Side-chain swaps in a minibinder against GreA

The target is the bacterial transcription elongation factor GreA.

Target sequence: MADEVMLSREGYDKLAKELEMLKMVERPRIADNIREAKSHGDLRENAMYHEAKLNQQRLEGRIADLEKTLQFAKVIDPSQMSGAHLGSRVKLADLEWGGELTIDLVGAFEADPLEDRISITSPMGAALLEKNVGDEIEVEAPAGTQRYRILAID

Starting binder sequence: MSERERQPVRAFRRALEAGARAKDEEGASVEEVRRRIKRELSRVFVFHNPEDIGEGAIRILEEWRRELARSYDEEVREVIREAIDDIIEAYRSR

The predicted pose of the binder on its target:
Amino acid sequence: MADEVMLSREGYDKLAKELEMLKMVERPRIADNIREAKSHGDLRENAMYHEAKLNQQRLEGRIADLEKTLQFAKVIDPSQMSGAHLGSRVKLADLEWGGELTIDLVGAFEADPLEDRISITSPMGAALLEKNVGDEIEVEAPAGTQRYRILAID
Amino acid sequence: MSERERQPVRAFRRALEAGARAKDEEGASVEEVRRRIKRELSRVFVFHNPEDIGEGAIRILEEWRRELARSYDEEVREVIREAIDDIIEAYRSR
């Protein structure tokens, strides 16, 4: 069974818009750049041609990734979710080291842990799903179990 | 390496470097540096999928153990070596 990719409506729409732009704008533009590079002289044509071909490879890789993601996407409606879910902002007490942290639960493609955007597939994200304010969670990780308490869910 | 594979490596590096700078910039003791690094590493471990940390990431950490340690004073280098060893052991024991 193929795994579903969970996205917010906003996340899905953003990726779909990017895919459309890549297909309708960038793909033709890069094809034109390749055509133009072929029409110029040896030294300039070689450098322009290689750059354009590299950009084409990057573009087609991104398009393939987005198509796959959107093909298997499941859009999550926050209004039908209980507790912490995709799209939630969660405030936590760190029971091991003290202090508080606030994170945003996002999909894997939207994750940026350095900006506190934590994937629902990560150890922390998975442990938080469907939990409520006041719950204590134990998060299994390679270095051992870490404990947190949910202080707020927005 | 893909962006998903690079994120945990950057996160570990940030945690180690931030701890090391605390001594120079804030006057933190070596004990405080060790504690801060352990705290930050505990967060990196839970924020990233273990599956994104493979042999390539471990090799980068081993390289940093050699080179990053040389760029700091002796007390800080020992703390960083210990932390890197802990990271590698955590993923190899899985």

All structures and outcomes here are computed predictions rather than measurements, and real binding may differ.

1. The first variant, K38->I/F47->W, scores about level with the starting design, which remains the current lead. In the binder's second helix, W47 keeps the phenylalanine's contacts with target L101, P113, I118 and M124 and also reaches I103 and D116. Binder I38 gives up the lysine's contact with target W97. The mostly hydrophobic patch seems to accept a larger ring, although the two swaps could be offsetting each other.

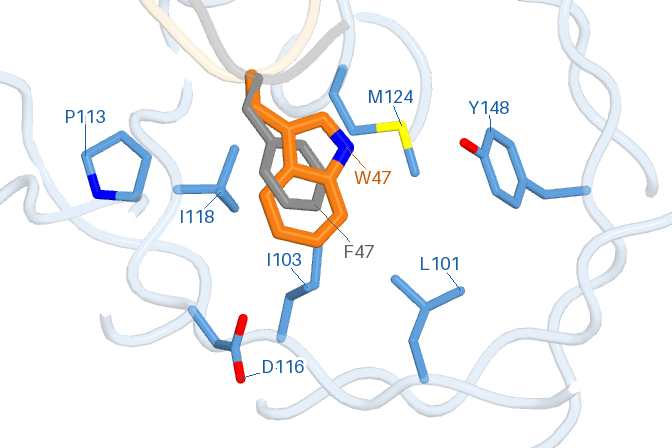
Binder swap F47->W, with the old side chain gray, the new one orange, and target residues including L101, I103, I118 and M124 blue. Each close-up shows one of several predicted models, with close polar atoms joined by dashes; only those that persist from model to model count as bonds in the text.

2. With R10->E/R39->F/H48->R/N49->D, predicted affinity is higher, and this variant becomes the current lead. Where binder R39 met only target W97, F39 lies against D94, E96, W97 and Q146, and its backbone hydrogen bonds to Q146. Binder D49 keeps the hydrogen bond to target T121 and adds bonds to S119 and the S122 backbone, a setting well suited to a carboxylate. Binder E10 picks up target L114, while R48 stays on target P113. F39 and D49 are plausible sources of the gain, but neither is tested alone.

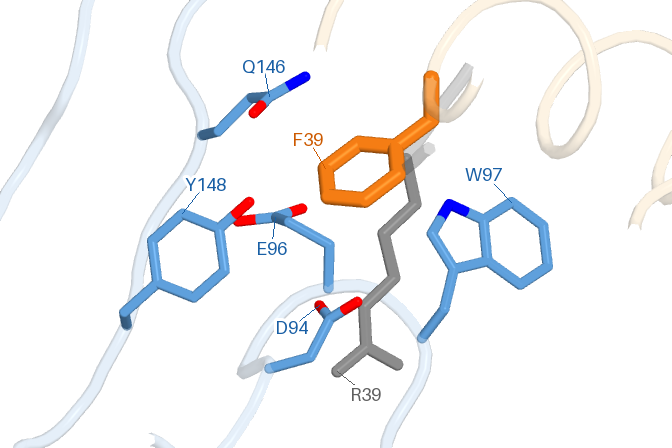
Binder swap R39->F near target D94, E96, W97 and Q146, with the old binder overlaid on the new pose.

3. The variant E32->Y/R36->E/F45->L/F47->N scores far below the current lead. Binder N47 retains target I118 but loses L101 and M124, so a small polar amide is probably a poor replacement for the ring on this nonpolar surface. Binder positions 32 and 36 also loosen their contact with target W97, whereas L45 still rests on target P142.

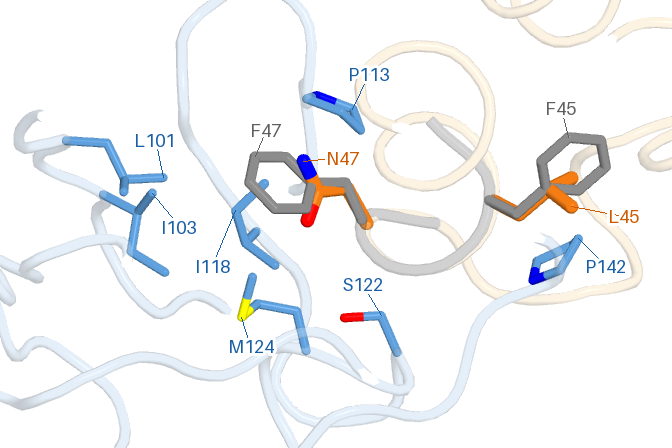
Binder swaps F47->N/F45->L, with target L101, I118, M124 and P142.

4. Predicted affinity is far lower for Q7->M/A11->V/F45->L/F47->L. The binder cannot be placed reliably, so only the old contacts offer clues. Methionine lacks the amide with which binder Q7 hydrogen bonds to target D112, and leucine at binder position 47 may cover target L101, I118 and M124 less fully than phenylalanine does.

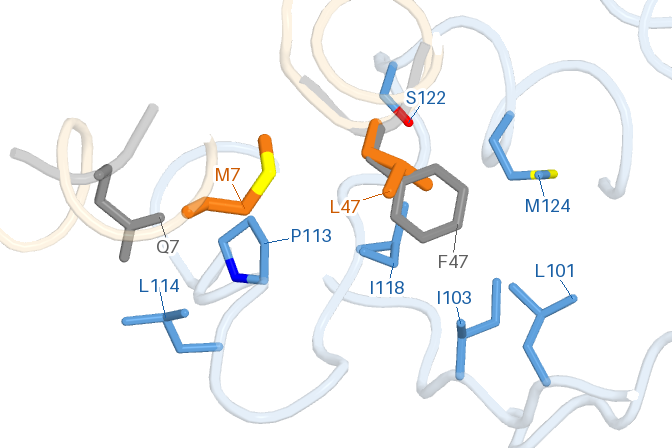
Binder swaps F47->L/Q7->M, with target L101, L114, I118 and M124.

5. Swapping Q7->K/K38->V/R43->V puts the design far below the current lead. Binder R43 forms a salt bridge with target D94 and a hydrogen bond with Y148, and the short, nonpolar valine can make neither. Binder K7 only grazes target D112 and L114, as V38 does target A143. Losing the arginine is a likely cause, though all three positions give up contact.

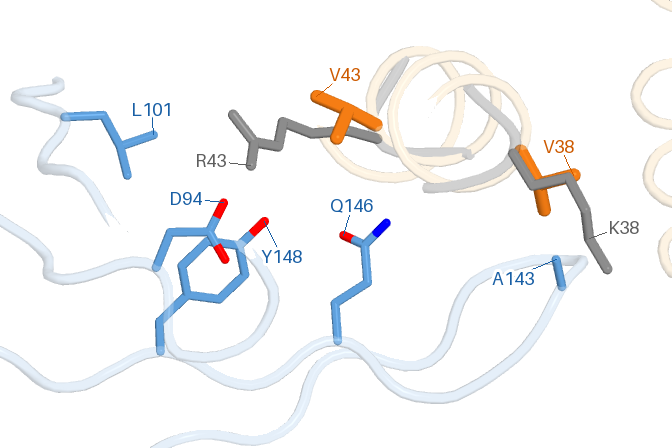
Binder swaps R43->V/K38->V, with target D94, A143, Q146 and Y148.

6. For Q7->Y/E32->D/R35->W/F45->H, predicted affinity is much lower, and no dependable arrangement of the complex emerges. In the current lead, binder Q7 meets target D112 and L114, R35 lies on target W97, and F45 on target P142. Bulky rings at binder positions 7 and 35, or a more polar one at 45, might disturb these contacts, but the cause remains open.

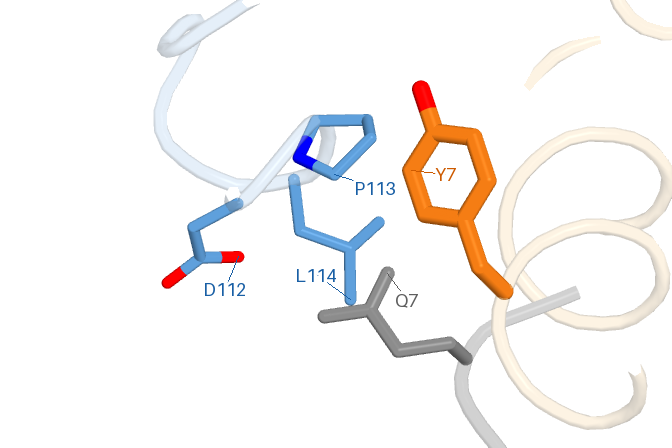
Binder swap Q7->Y near target D112, P113 and L114, with the variant overlaid on the earlier design's pose.

7. The combination E32->F/F39->Q/S42->F/F47->I scores far below the current lead. Binder Q39 keeps target W97 and hydrogen bonds to D94 and the G98 backbone, but lets go of E96 and Q146. Binder F42 trades a hydrogen bond to the target A143 backbone for packing against A143 and Q146, while I47 loses target L101 and gains P113. The new contacts apparently do not make up for the rings removed from binder positions 39 and 47.

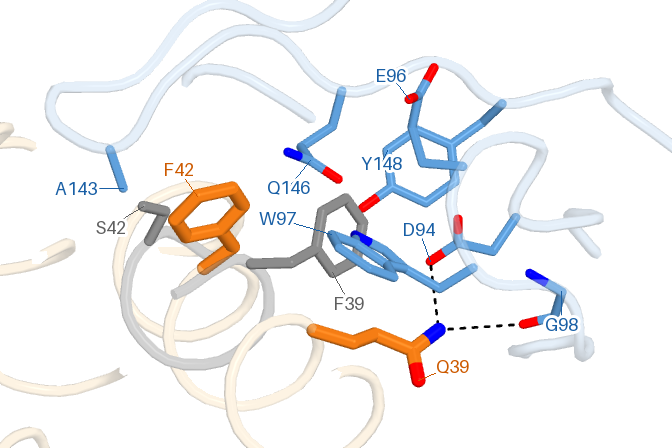
Binder swaps F39->Q/S42->F, with target D94, W97, G98, A143 and Q146.

8. Q7->E/D49->E lowers predicted affinity. Binder E49 still hydrogen bonds to target S119 and T121 but misses the S122 backbone, suggesting that the longer acid fits this loop less well. Binder E7 stays on target L114 but loses its hydrogen bond to D112, which carries the same charge. The bond from binder R14 to the target L114 backbone also disappears.

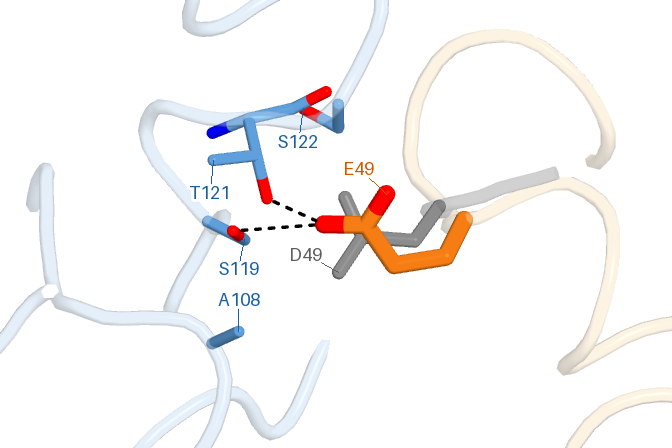
Binder swap D49->E, with target A108, S119, T121 and S122.

9. The variant Q7->R/S42->A/W64->Q scores above the current lead and replaces it. Binder R7 turns the hydrogen bond with target D112 into a salt bridge while staying against L114. Binder A42 exchanges its bond to the target A143 backbone for contact with P142, and position 64 has no lasting contact before or after. The salt bridge is an appealing explanation, though it is not isolated. Lysine made no such bridge in variant 5, so charge alone may not suffice.

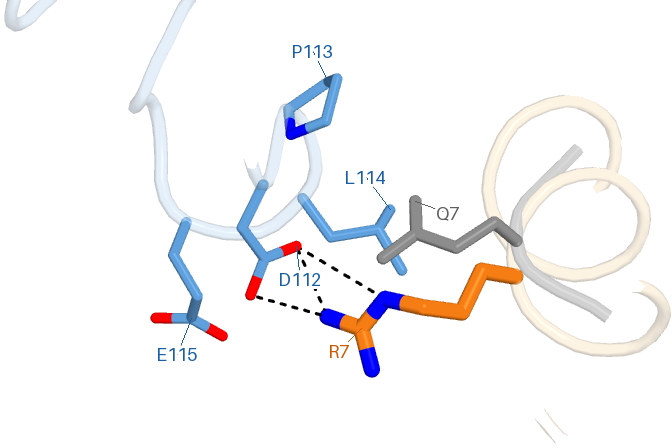
Binder swap Q7->R, with target D112, P113, L114 and E115.

10. Predicted affinity is higher with P8->L/D24->E, and both swaps are carried forward. Neither position, both in the binder's first helix, makes a steady contact with the target. Elsewhere, binder R14 regains its bond to the target L114 backbone, F47 reaches target I103, and E40 comes near the like-charged target D94. Removing a proline may steady the helix, but direct contacts do not explain the result.

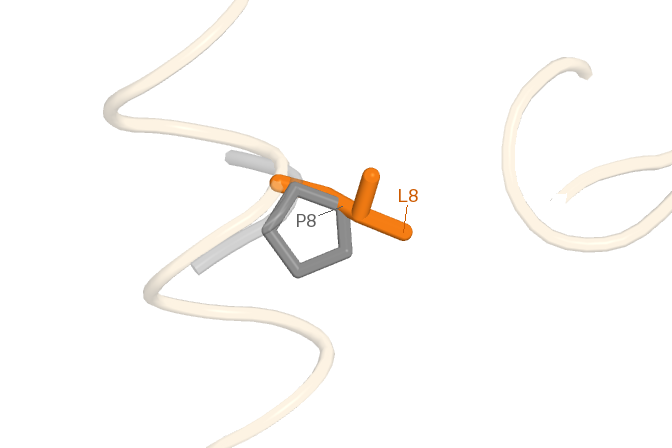
Binder swap P8->L, with no target residue near enough to be drawn.

11. With R7->I/R35->V/F39->D/V46->Y, the design scores far below the current lead, and its placement on the target is uncertain. Isoleucine cannot keep binder R7's salt bridge, and D39 would put an acid beside target D94 and E96. Binder V46 sits against target P123, V139 and A141 with a main-chain hydrogen bond to M124, a spot where tyrosine may be too large. Any of these could contribute.

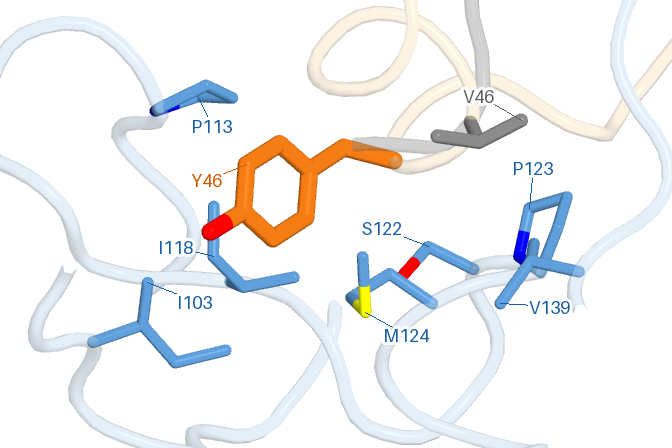
Binder swap V46->Y near target P123, M124 and V139, with the variant overlaid on the earlier design's pose.

12. R35->Y/Y91->F gives lower predicted affinity. Binder Y35 lies on target W97 as the arginine did, and F91, in the fourth helix, loses the tyrosine's glancing contact with target P142. These small differences do not clearly account for the drop.

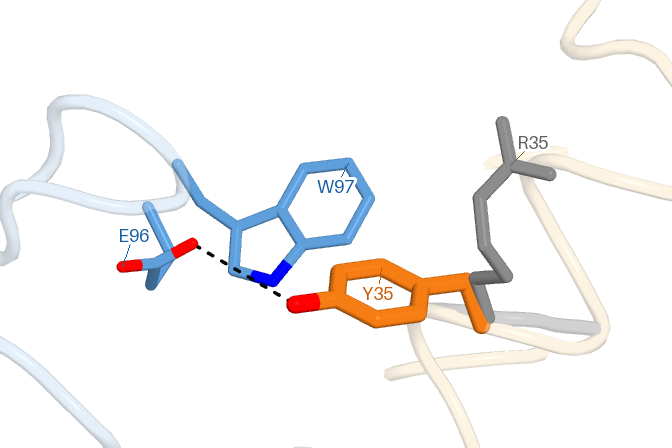
Binder swap R35->Y, with target E96 and W97.

13. The pair V46->W/D49->Q scores far below the current lead, and the binder shifts on the target. Binder W46 gains target P142 and a bond to the E140 backbone, but loses V139 and the main-chain bond to M124. Binder Q49 keeps none of the aspartate's hydrogen bonds, and F39 leaves target D94 and E96. The bulky indole may push the binder out of register, with the lost carboxylate adding to the damage.

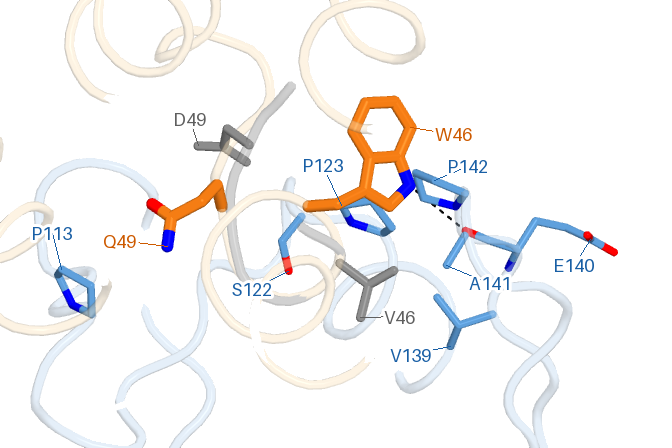
Binder swaps V46->W/D49->Q, with target S122, P123, V139, E140 and P142.

14. Predicted affinity is essentially unchanged by E10->T/R36->L/F45->M, so the current lead stands. The new binder side chains keep the same target partners: L114, W97 and P142, respectively. Binder R14 and K38 lose their contacts with target L114 and A143 at little net cost. These positions appear fairly tolerant.

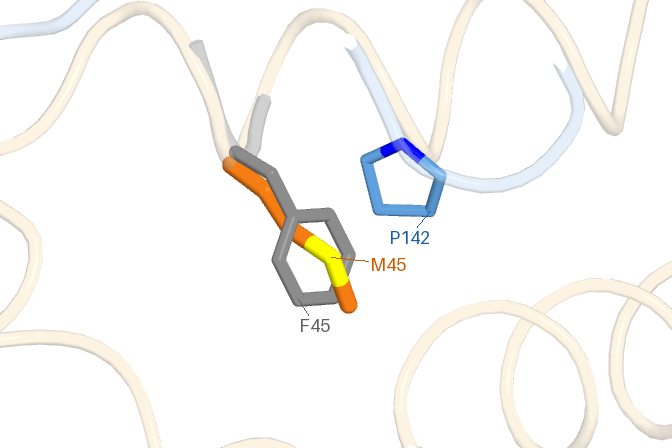
Binder swap F45->M, with target P142.

15. The variant R48->I/I87->P scores far below the current lead. Binder I48 still touches target P113, and position 87 moves from target P142 to A143. Binder R14 and K38 lose contacts, but similar losses were tolerated in variant 14. A likelier cause is that proline, which lacks a backbone NH, distorts the binder's fourth helix, although I48 cannot be ruled out.

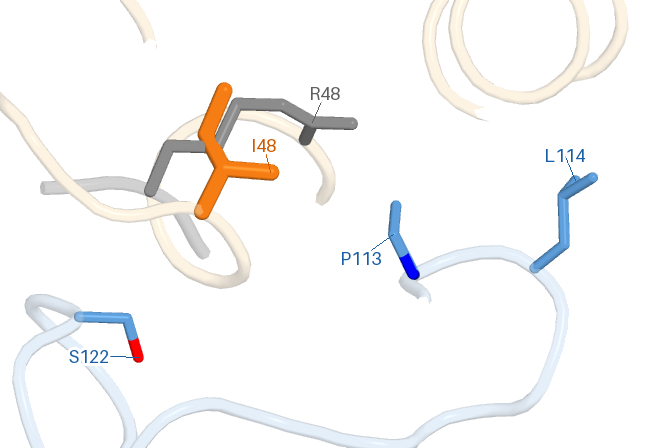
Binder swap R48->I, with target P113, L114 and S122.

The best design is variant 10, whose predicted affinity is far higher than that of the start. It carries Q7->R/P8->L/R10->E/D24->E/R39->F/S42->A/H48->R/N49->D/W64->Q.

Final binder sequence: MSERERRLVEAFRRALEAGARAKEEEGASVEEVRRRIKFELARVFVFRDPEDIGEGAIRILEEQRRELARSYDEEVREVIREAIDDIIEAYRSR

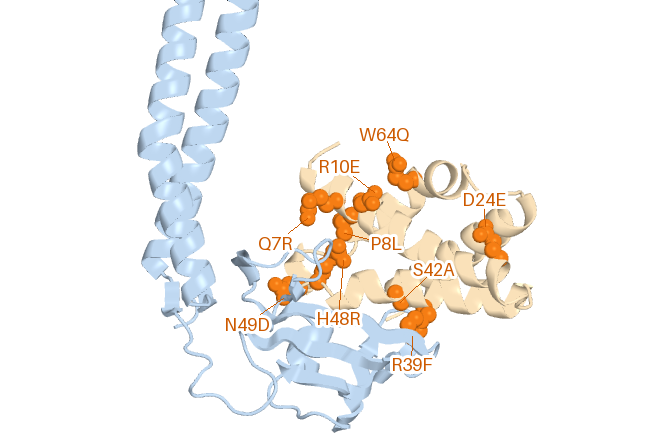
The whole final complex, with the target pale blue, the binder pale orange, and side chains that differ from the start as orange spheres.

The predictions favor a binder that holds GreA through its second helix and the following loop, though each preference is inferred from swaps made in groups. Binder position 47 does best with an aromatic ring against target L101, I103, I118 and M124, and position 39 with phenylalanine beside target W97 and Q146. A compact valine at binder position 46 fits against target P123, V139 and A141 and allows the main-chain bond to M124. Around these, the favored polar pairings are binder R43 with target D94 and Y148, binder D49 with target S119, T121 and S122, and, from the first helix, binder R7 with target D112. Binder positions 10, 36 and 45 allow some variety.

The predictions argue against nonaromatic residues at binder position 47, polar or acidic ones at 39, large rings at 46, longer side chains at 49, loss of the arginine at 43, and proline within the helices.